Designing a minibinder for sunflower 3-hydroxyisobutyryl-CoA hydrolase

The target is 3-hydroxyisobutyryl-CoA hydrolase from Helianthus annuus.

Target sequence: MTRLDMINQCFCGESCEEILFSLEHLATQVQEKWVIDAITSMKSANPLGLKIFLRTIREGRSKNIEQCLETEYIAISNLIAGKISHNYYEGARAMLIDKDKKPQWVPSKLEDVTEEMVAKCFSRSFTEDDDWLPLQLPTKTSGTHVGASKL

Starting binder: MFEFFKNMSKEEIIEFLKEEIKRGYVTFLFSVEDYMILLLNSFNEEEKKEILKNKEKNKKKIIKILKKMIEELASSL

Every structure and every effect on binding described here comes from computation, not from experiment.

1. Should E12S with L52M bind worse than the starting design, our first parent? No, the prediction is about the same. In binder helix 2, S12 gives up a salt bridge to target R3. In helix 4, M52 keeps leucine's contacts with target Y89, A92 and I97 and also reaches R3's distant counterpart R93. The changes may offset each other, or both may matter little. The parent stays.

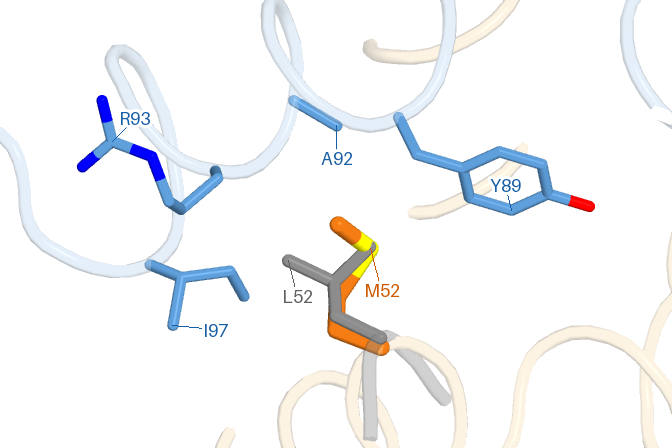
L52M beside target Y89, A92, R93 and I97, with the old side chain in gray, the new one in orange and target residues in blue. Each close-up shows one of several predicted models, with close polar atoms joined by dashes; the text goes by what most predictions agree on, which may be fewer bonds.

2. What does K55R do to binding? Its predicted effect is neutral. In binder helix 5, arginine keeps lysine's contact with target Y89 and adds H86. But the binder shifts, and its V32 and E33 lose hydrogen bonds to target Y88 and N46, which may cancel any gain. We keep the parent.

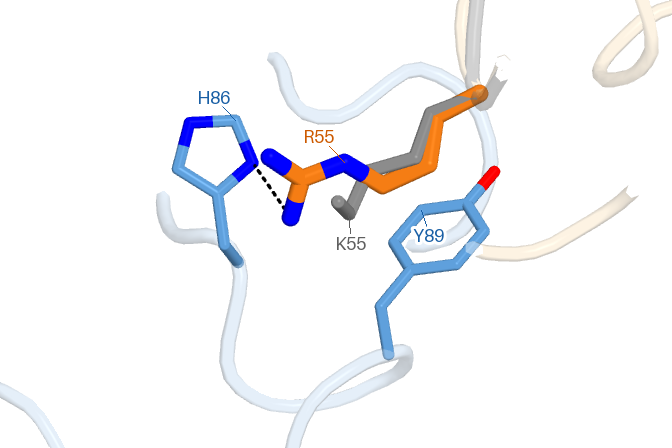
K55R with target H86 and Y89.

3. Is the L52V version a better binder than the parent? Yes, it is predicted to be. The shorter side chain in helix 4 still touches target Y89 and I97 and trades A92 for R93, while binder K55 picks up target H86. A compact nonpolar group may let this helix settle more comfortably, though the contacts alone don't show why. L52V is carried forward.

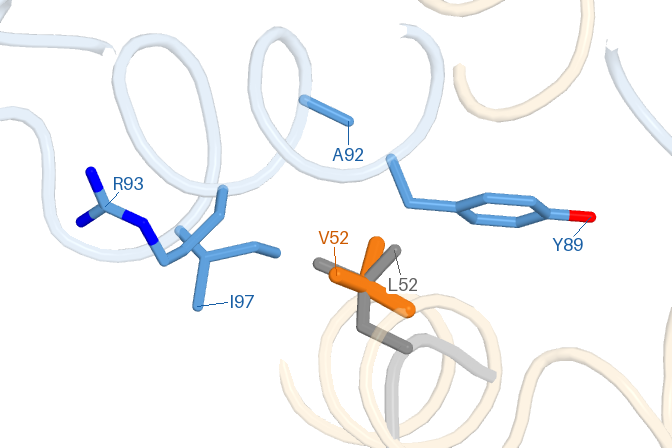
L52V with target Y89, A92, R93 and I97.

4. True or false: F2K with Y25K binds about as well as the parent? True, in the model. Lysine in binder helix 1 loses phenylalanine's contact with target M95. In the loop after helix 2, Y25 has no stable partner in this parent, and K25 only grazes target G147. The binder moves, bringing its V26 and L77 against target I57 and I65, perhaps in compensation. Neither change is kept.

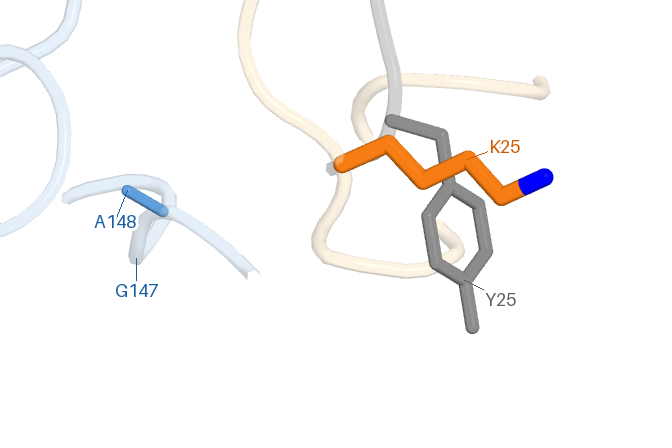
Y25K near target G147 and A148.

5. Can F2K, F28H and K59R together out-bind the parent? No, they are predicted to fall far short. K2 again lets go of target M95. The loop residue H28 moves from the edge of target F53 and E72 to hydrogen bond with the backbone of T56 and I57. In helix 5, R59 bonds to target A81's backbone and forms salt bridges with D129 and D131. Despite these attractive links, the binder shifts and its V52 leaves target Y89. New polar contacts need not mean a better fit, and the set is dropped.

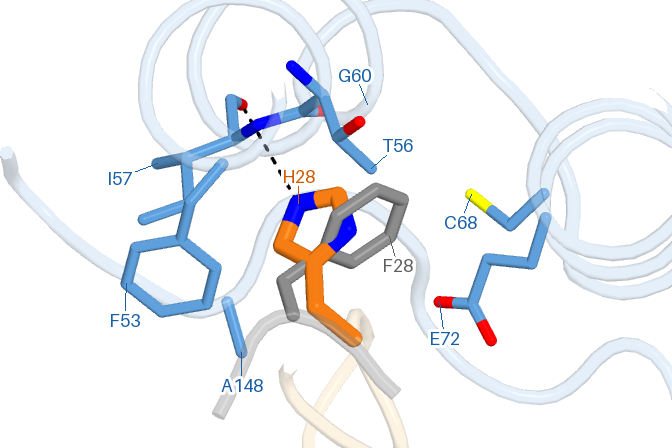
F28H amid target F53, T56, I57, G60, C68 and E72.

6. Do K49D, K67H and L77Y hurt binding? Yes, predicted binding suffers badly. D49 in helix 4 still touches target I97, and Y77 at the binder's tail sits more firmly on target I65. In helix 5, H67 keeps lysine's contacts with target Y73, L133 and L135 and adds a hydrogen bond to P134's backbone. Binder E71 slips off target L135, but that hardly explains so large a drop. The parent stands.

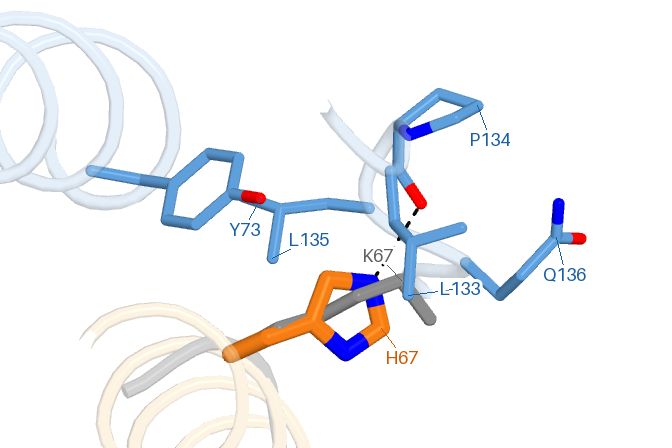
K67H with target Y73, L133, P134, L135 and Q136.

7. Should L40Q, K55E and K64L bind worse than the parent? Yes, they are expected to. In helix 3, polar Q40 nearly loses leucine's contact with target L96. In helix 5, E55 adds a hydrogen bond to target H86, and L64 brushes target L133 just as lysine does. The binder shifts, with its I37 leaving target L96 and its M36 and V52 leaving Y89. Poorer nonpolar packing is a plausible cause, though no change is isolated. All are discarded.

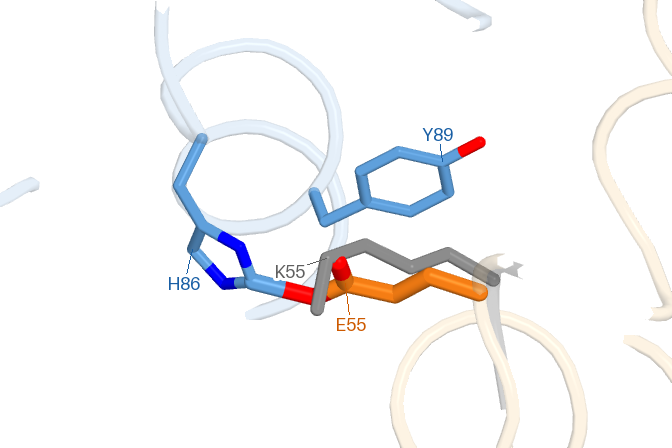
K55E with target H86 and Y89.

8. What is the effect of G24E with Y25I? Negative, by prediction. G24, in the loop after helix 2, only skims target A148, and neither new residue holds on to the target. Yet the binder moves, and its V52 loses target Y89. Glycine allows backbone shapes that other residues resist, so replacing it may reshape the loop. We stay with the parent.

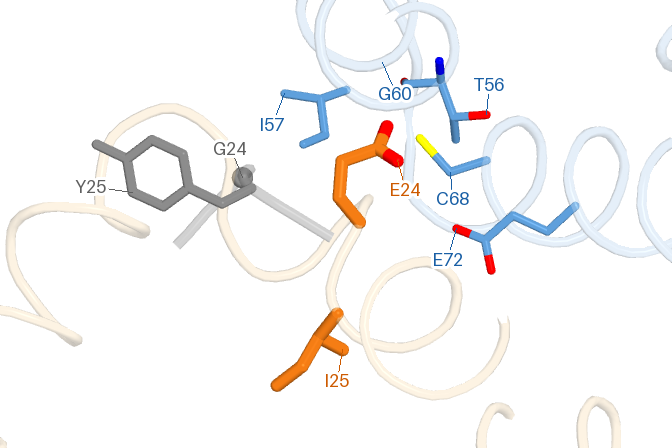
G24E and Y25I near target T56, I57, G60, C68 and E72, with the old binder laid onto the new pose.

9. Is the E3W version a better binder? No, the model puts it on par with the parent. Neither glutamate nor tryptophan finds a lasting partner from this spot in helix 1, although the binder shifts and its M36 gains target A92. A large aromatic ring seems to offer little with nothing to rest against, and it is not kept.

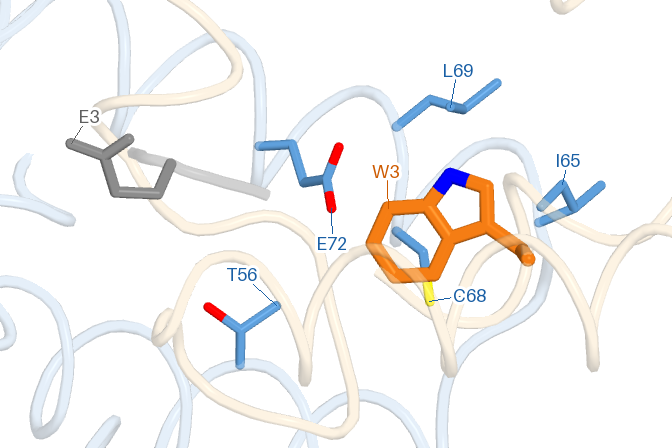
E3W with target T56, I65, C68, L69 and E72, the old binder laid onto the new pose.

10. True or false: F30L, M36L and V52G together bind about as well as the parent? False; they are predicted to bind far worse, and the binder can't be placed reliably. In the parent, the loop residue F30 just reaches target F53, M36 in helix 3 lies against target Y88 and Y89, and V52 meets target Y89, R93 and I97. Glycine removes that last side chain and tends to destabilize helices, while branched leucine may not fit where methionine does. Either could be responsible. The parent stays.

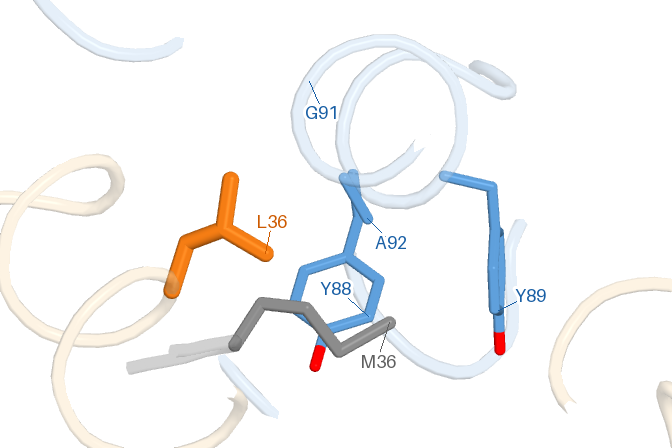
M36L with target Y88, Y89, G91 and A92.

11. Can I70Q out-bind the parent? No, its predicted binding is weaker. I70 in helix 5 nestles among target L69, Y73 and L135. Glutamine keeps L135 and hydrogen bonds to target E72, but lets go of L69 and Y73. Binder R23 also comes close to the like-charged target R61. A hydrogen bond appears to be poor payment for leaving this greasy patch, so isoleucine stays.

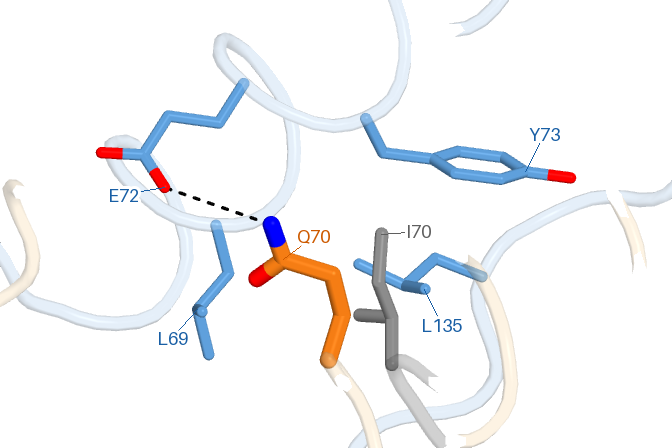
I70Q with target L69, E72, Y73 and L135.

12. Do R23G and E56K hurt binding? No, they are computed to be essentially neutral. Position 23 in helix 2 has no regular partner before or after, and position 56 in helix 5 loses only a glancing contact with target A81. Binder M36 slides from target Y89 toward G91 and A92. Both positions look peripheral in this parent, which we keep.

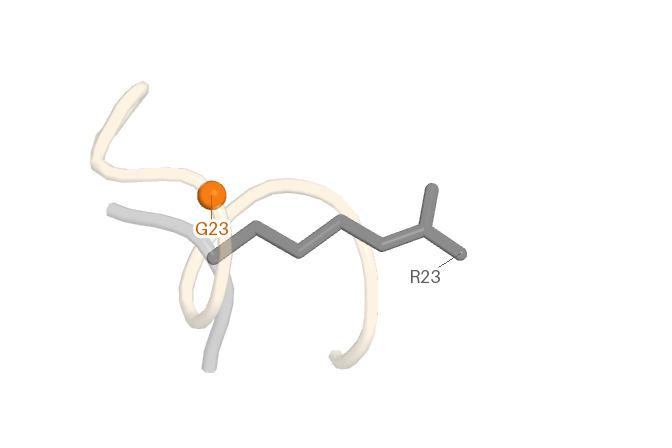
R23G, with no target residue close enough to draw.

13. Should V52D bind worse than the parent? Yes, far worse in the prediction, with no dependable placement on the target. Aspartate is close to valine in size, but brings a charge to the spot facing target Y89, R93 and I97. Even with an arginine nearby, taking that charge out of water probably costs too much, and aspartate is also a poor helix former. Valine stays.

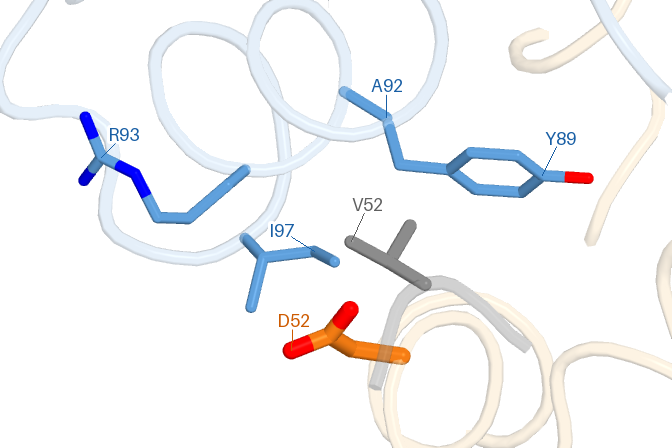
V52D with target Y89, A92, R93 and I97.

14. What do F30L and K55P do to binding? The predicted effect is positive. L30 brushes target F53 much as phenylalanine does, and P55 keeps target Y89 while releasing H86. The binder shifts, bringing its S31 onto target F53 and its M36 onto G91 and A92. Proline near the start of helix 5 may stiffen the backbone usefully, but we can't divide the credit. F30L is evidently tolerable here, which points to the other changes in step 10. Both changes join the parent.

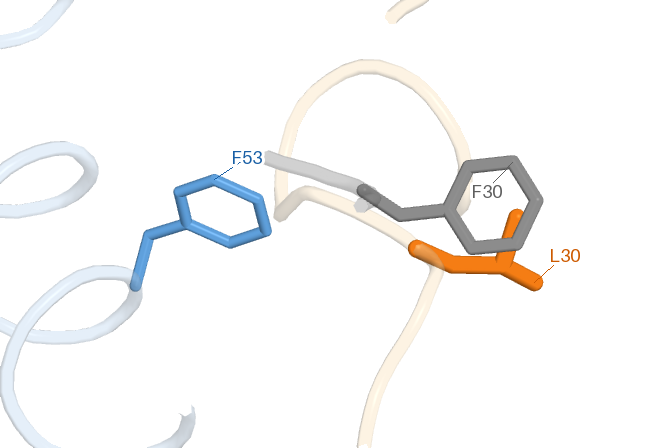
F30L beside target F53.

15. Is the version with T27P, P55K and K59H a better binder? No, it is expected to be poorer. The loop residue P27 swaps faint contacts with target I57, G60 and C68 for I65. The restored K55 regains target H86, and H59 touches target I80 and A81 as lysine does. Elsewhere, binder S31, I51 and V52 lose target F53, Y89 and A92, respectively. This fits a useful role for P55 without proving one. The parent is unchanged.

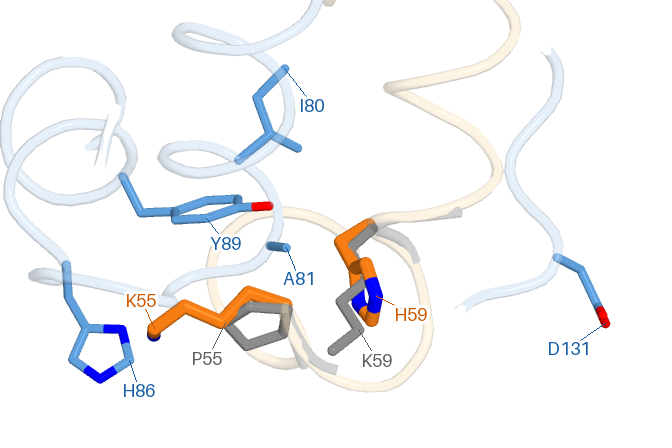
K59H and P55K with target I80, A81, H86, Y89 and D131.

16. True or false: Y35F, V52E and L77M together bind about as well as the parent? False; the model has them binding far worse. F35 in helix 3 keeps target I76 but lacks the hydroxyl that bonds to target E72. E52 loses target A92 and R93 and scarcely reaches I97, while M77 settles on target I65. The acid at 52 echoes step 13, though the missing hydrogen bond may contribute too. None is kept.

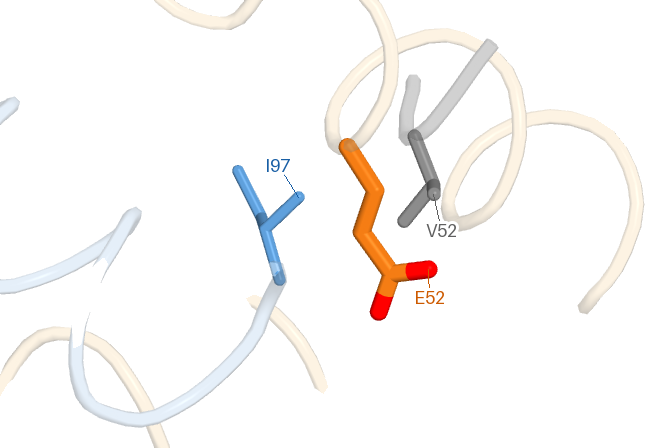
V52E near target I97, with the old binder laid onto the new pose.

17. Can T27W, K49V and A74L out-bind the parent? No, they tie in the prediction. W27 finds no stable partner in place of threonine's light contacts, and V49 touches target I97 as lysine does. Late in helix 5, L74 keeps target P138 and extends to E66 and L69, but binder I70 loses target Y73. The extra bulk may simply redistribute the packing. The parent stays.

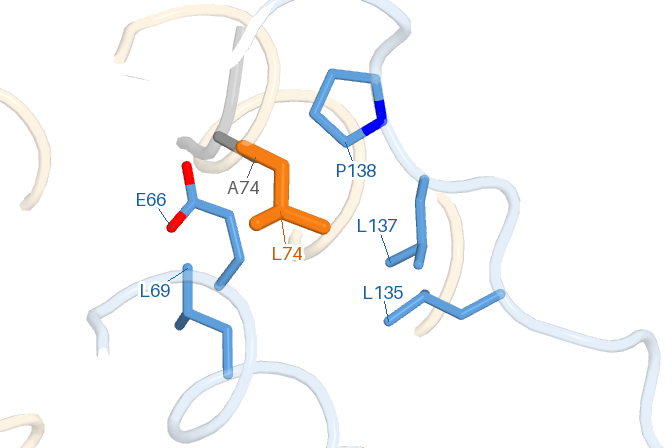
A74L with target E66, L69, L135, L137 and P138.

18. Do T27K, L29G and I62Q hurt binding? No, they are predicted to help. The loop residues remain loosely engaged, with K27 skimming target T56, G60 and C68, and G29 skimming F53 and E72. In helix 5, Q62 keeps isoleucine's contact with target I80 and adds hydrogen bonds to Y88 and Y89. The binder shifts, and its E3 bonds through the backbone to target S41 while its F4 meets target F11 and M42. Unlike Q70, this glutamine adds polar bonds without giving up packing, though the loop changes may share the credit. All three are carried forward.

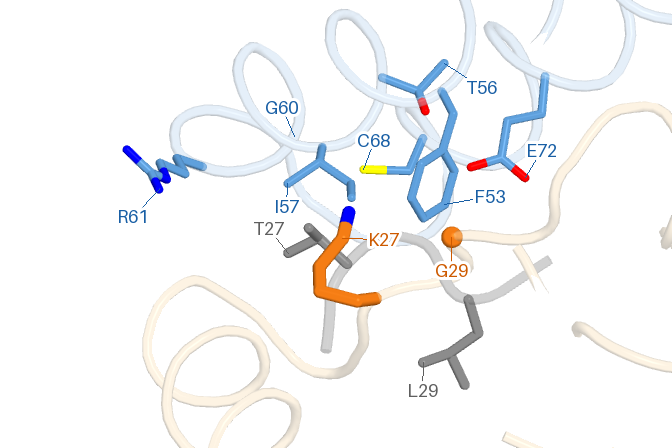
T27K and L29G with target F53, T56, I57, G60, R61, C68 and E72.

The best design overall comes from step 18 and carries T27K, L29G, F30L, L52V, K55P and I62Q. It is predicted to bind far better than the starting design, with a confidently modelled interface.

Final binder: MFEFFKNMSKEEIIEFLKEEIKRGYVKFGLSVEDYMILLLNSFNEEEKKEIVKNPEKNKKKQIKILKKMIEELASSL

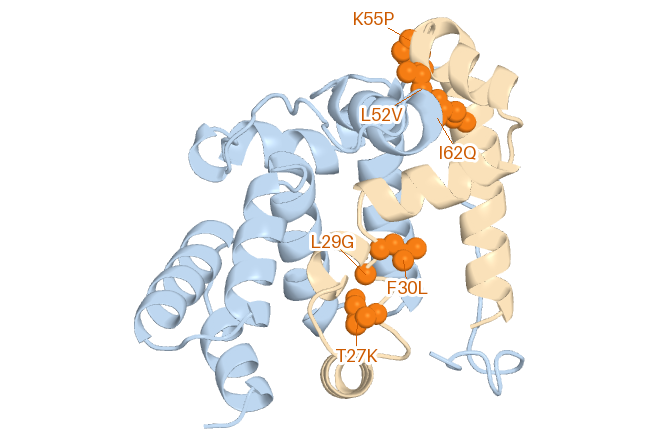
The final complex, with the target in pale blue, the binder in pale orange and side chains that differ from the start as orange spheres.

So what does this target want? The predictions favor a largely nonpolar interface carried by binder helices 3 and 5. In helix 3, V32 and Y35 cover target I76, while M36, I37 and L40 meet the stretch from target Y88 to L96. In helix 5, I63, L66, K67 and I70 surround target Y73. The clearest evidence comes from single changes: position 52, facing target I97, does best with compact, nonpolar valine, and position 70 prefers isoleucine to glutamine.

Polar groups appear to fit where they add to the packing, as with binder Y35 bonding to target E72 and binder Q62 to target Y88 and Y89. The favored design also has leucine at 30, proline at 55, lysine at 27 and glycine at 29, though these, like Q62, are tested only in combination.

The predictions argue against an acid at 52 and against trading nonpolar contact for a hydrogen bond at 70. Combined changes also suggest caution about glycine at 52 and about replacing binder G24, Y35, M36 or L40. Extra bulk at 3 or 27, where tryptophan finds no partner, shows no predicted benefit.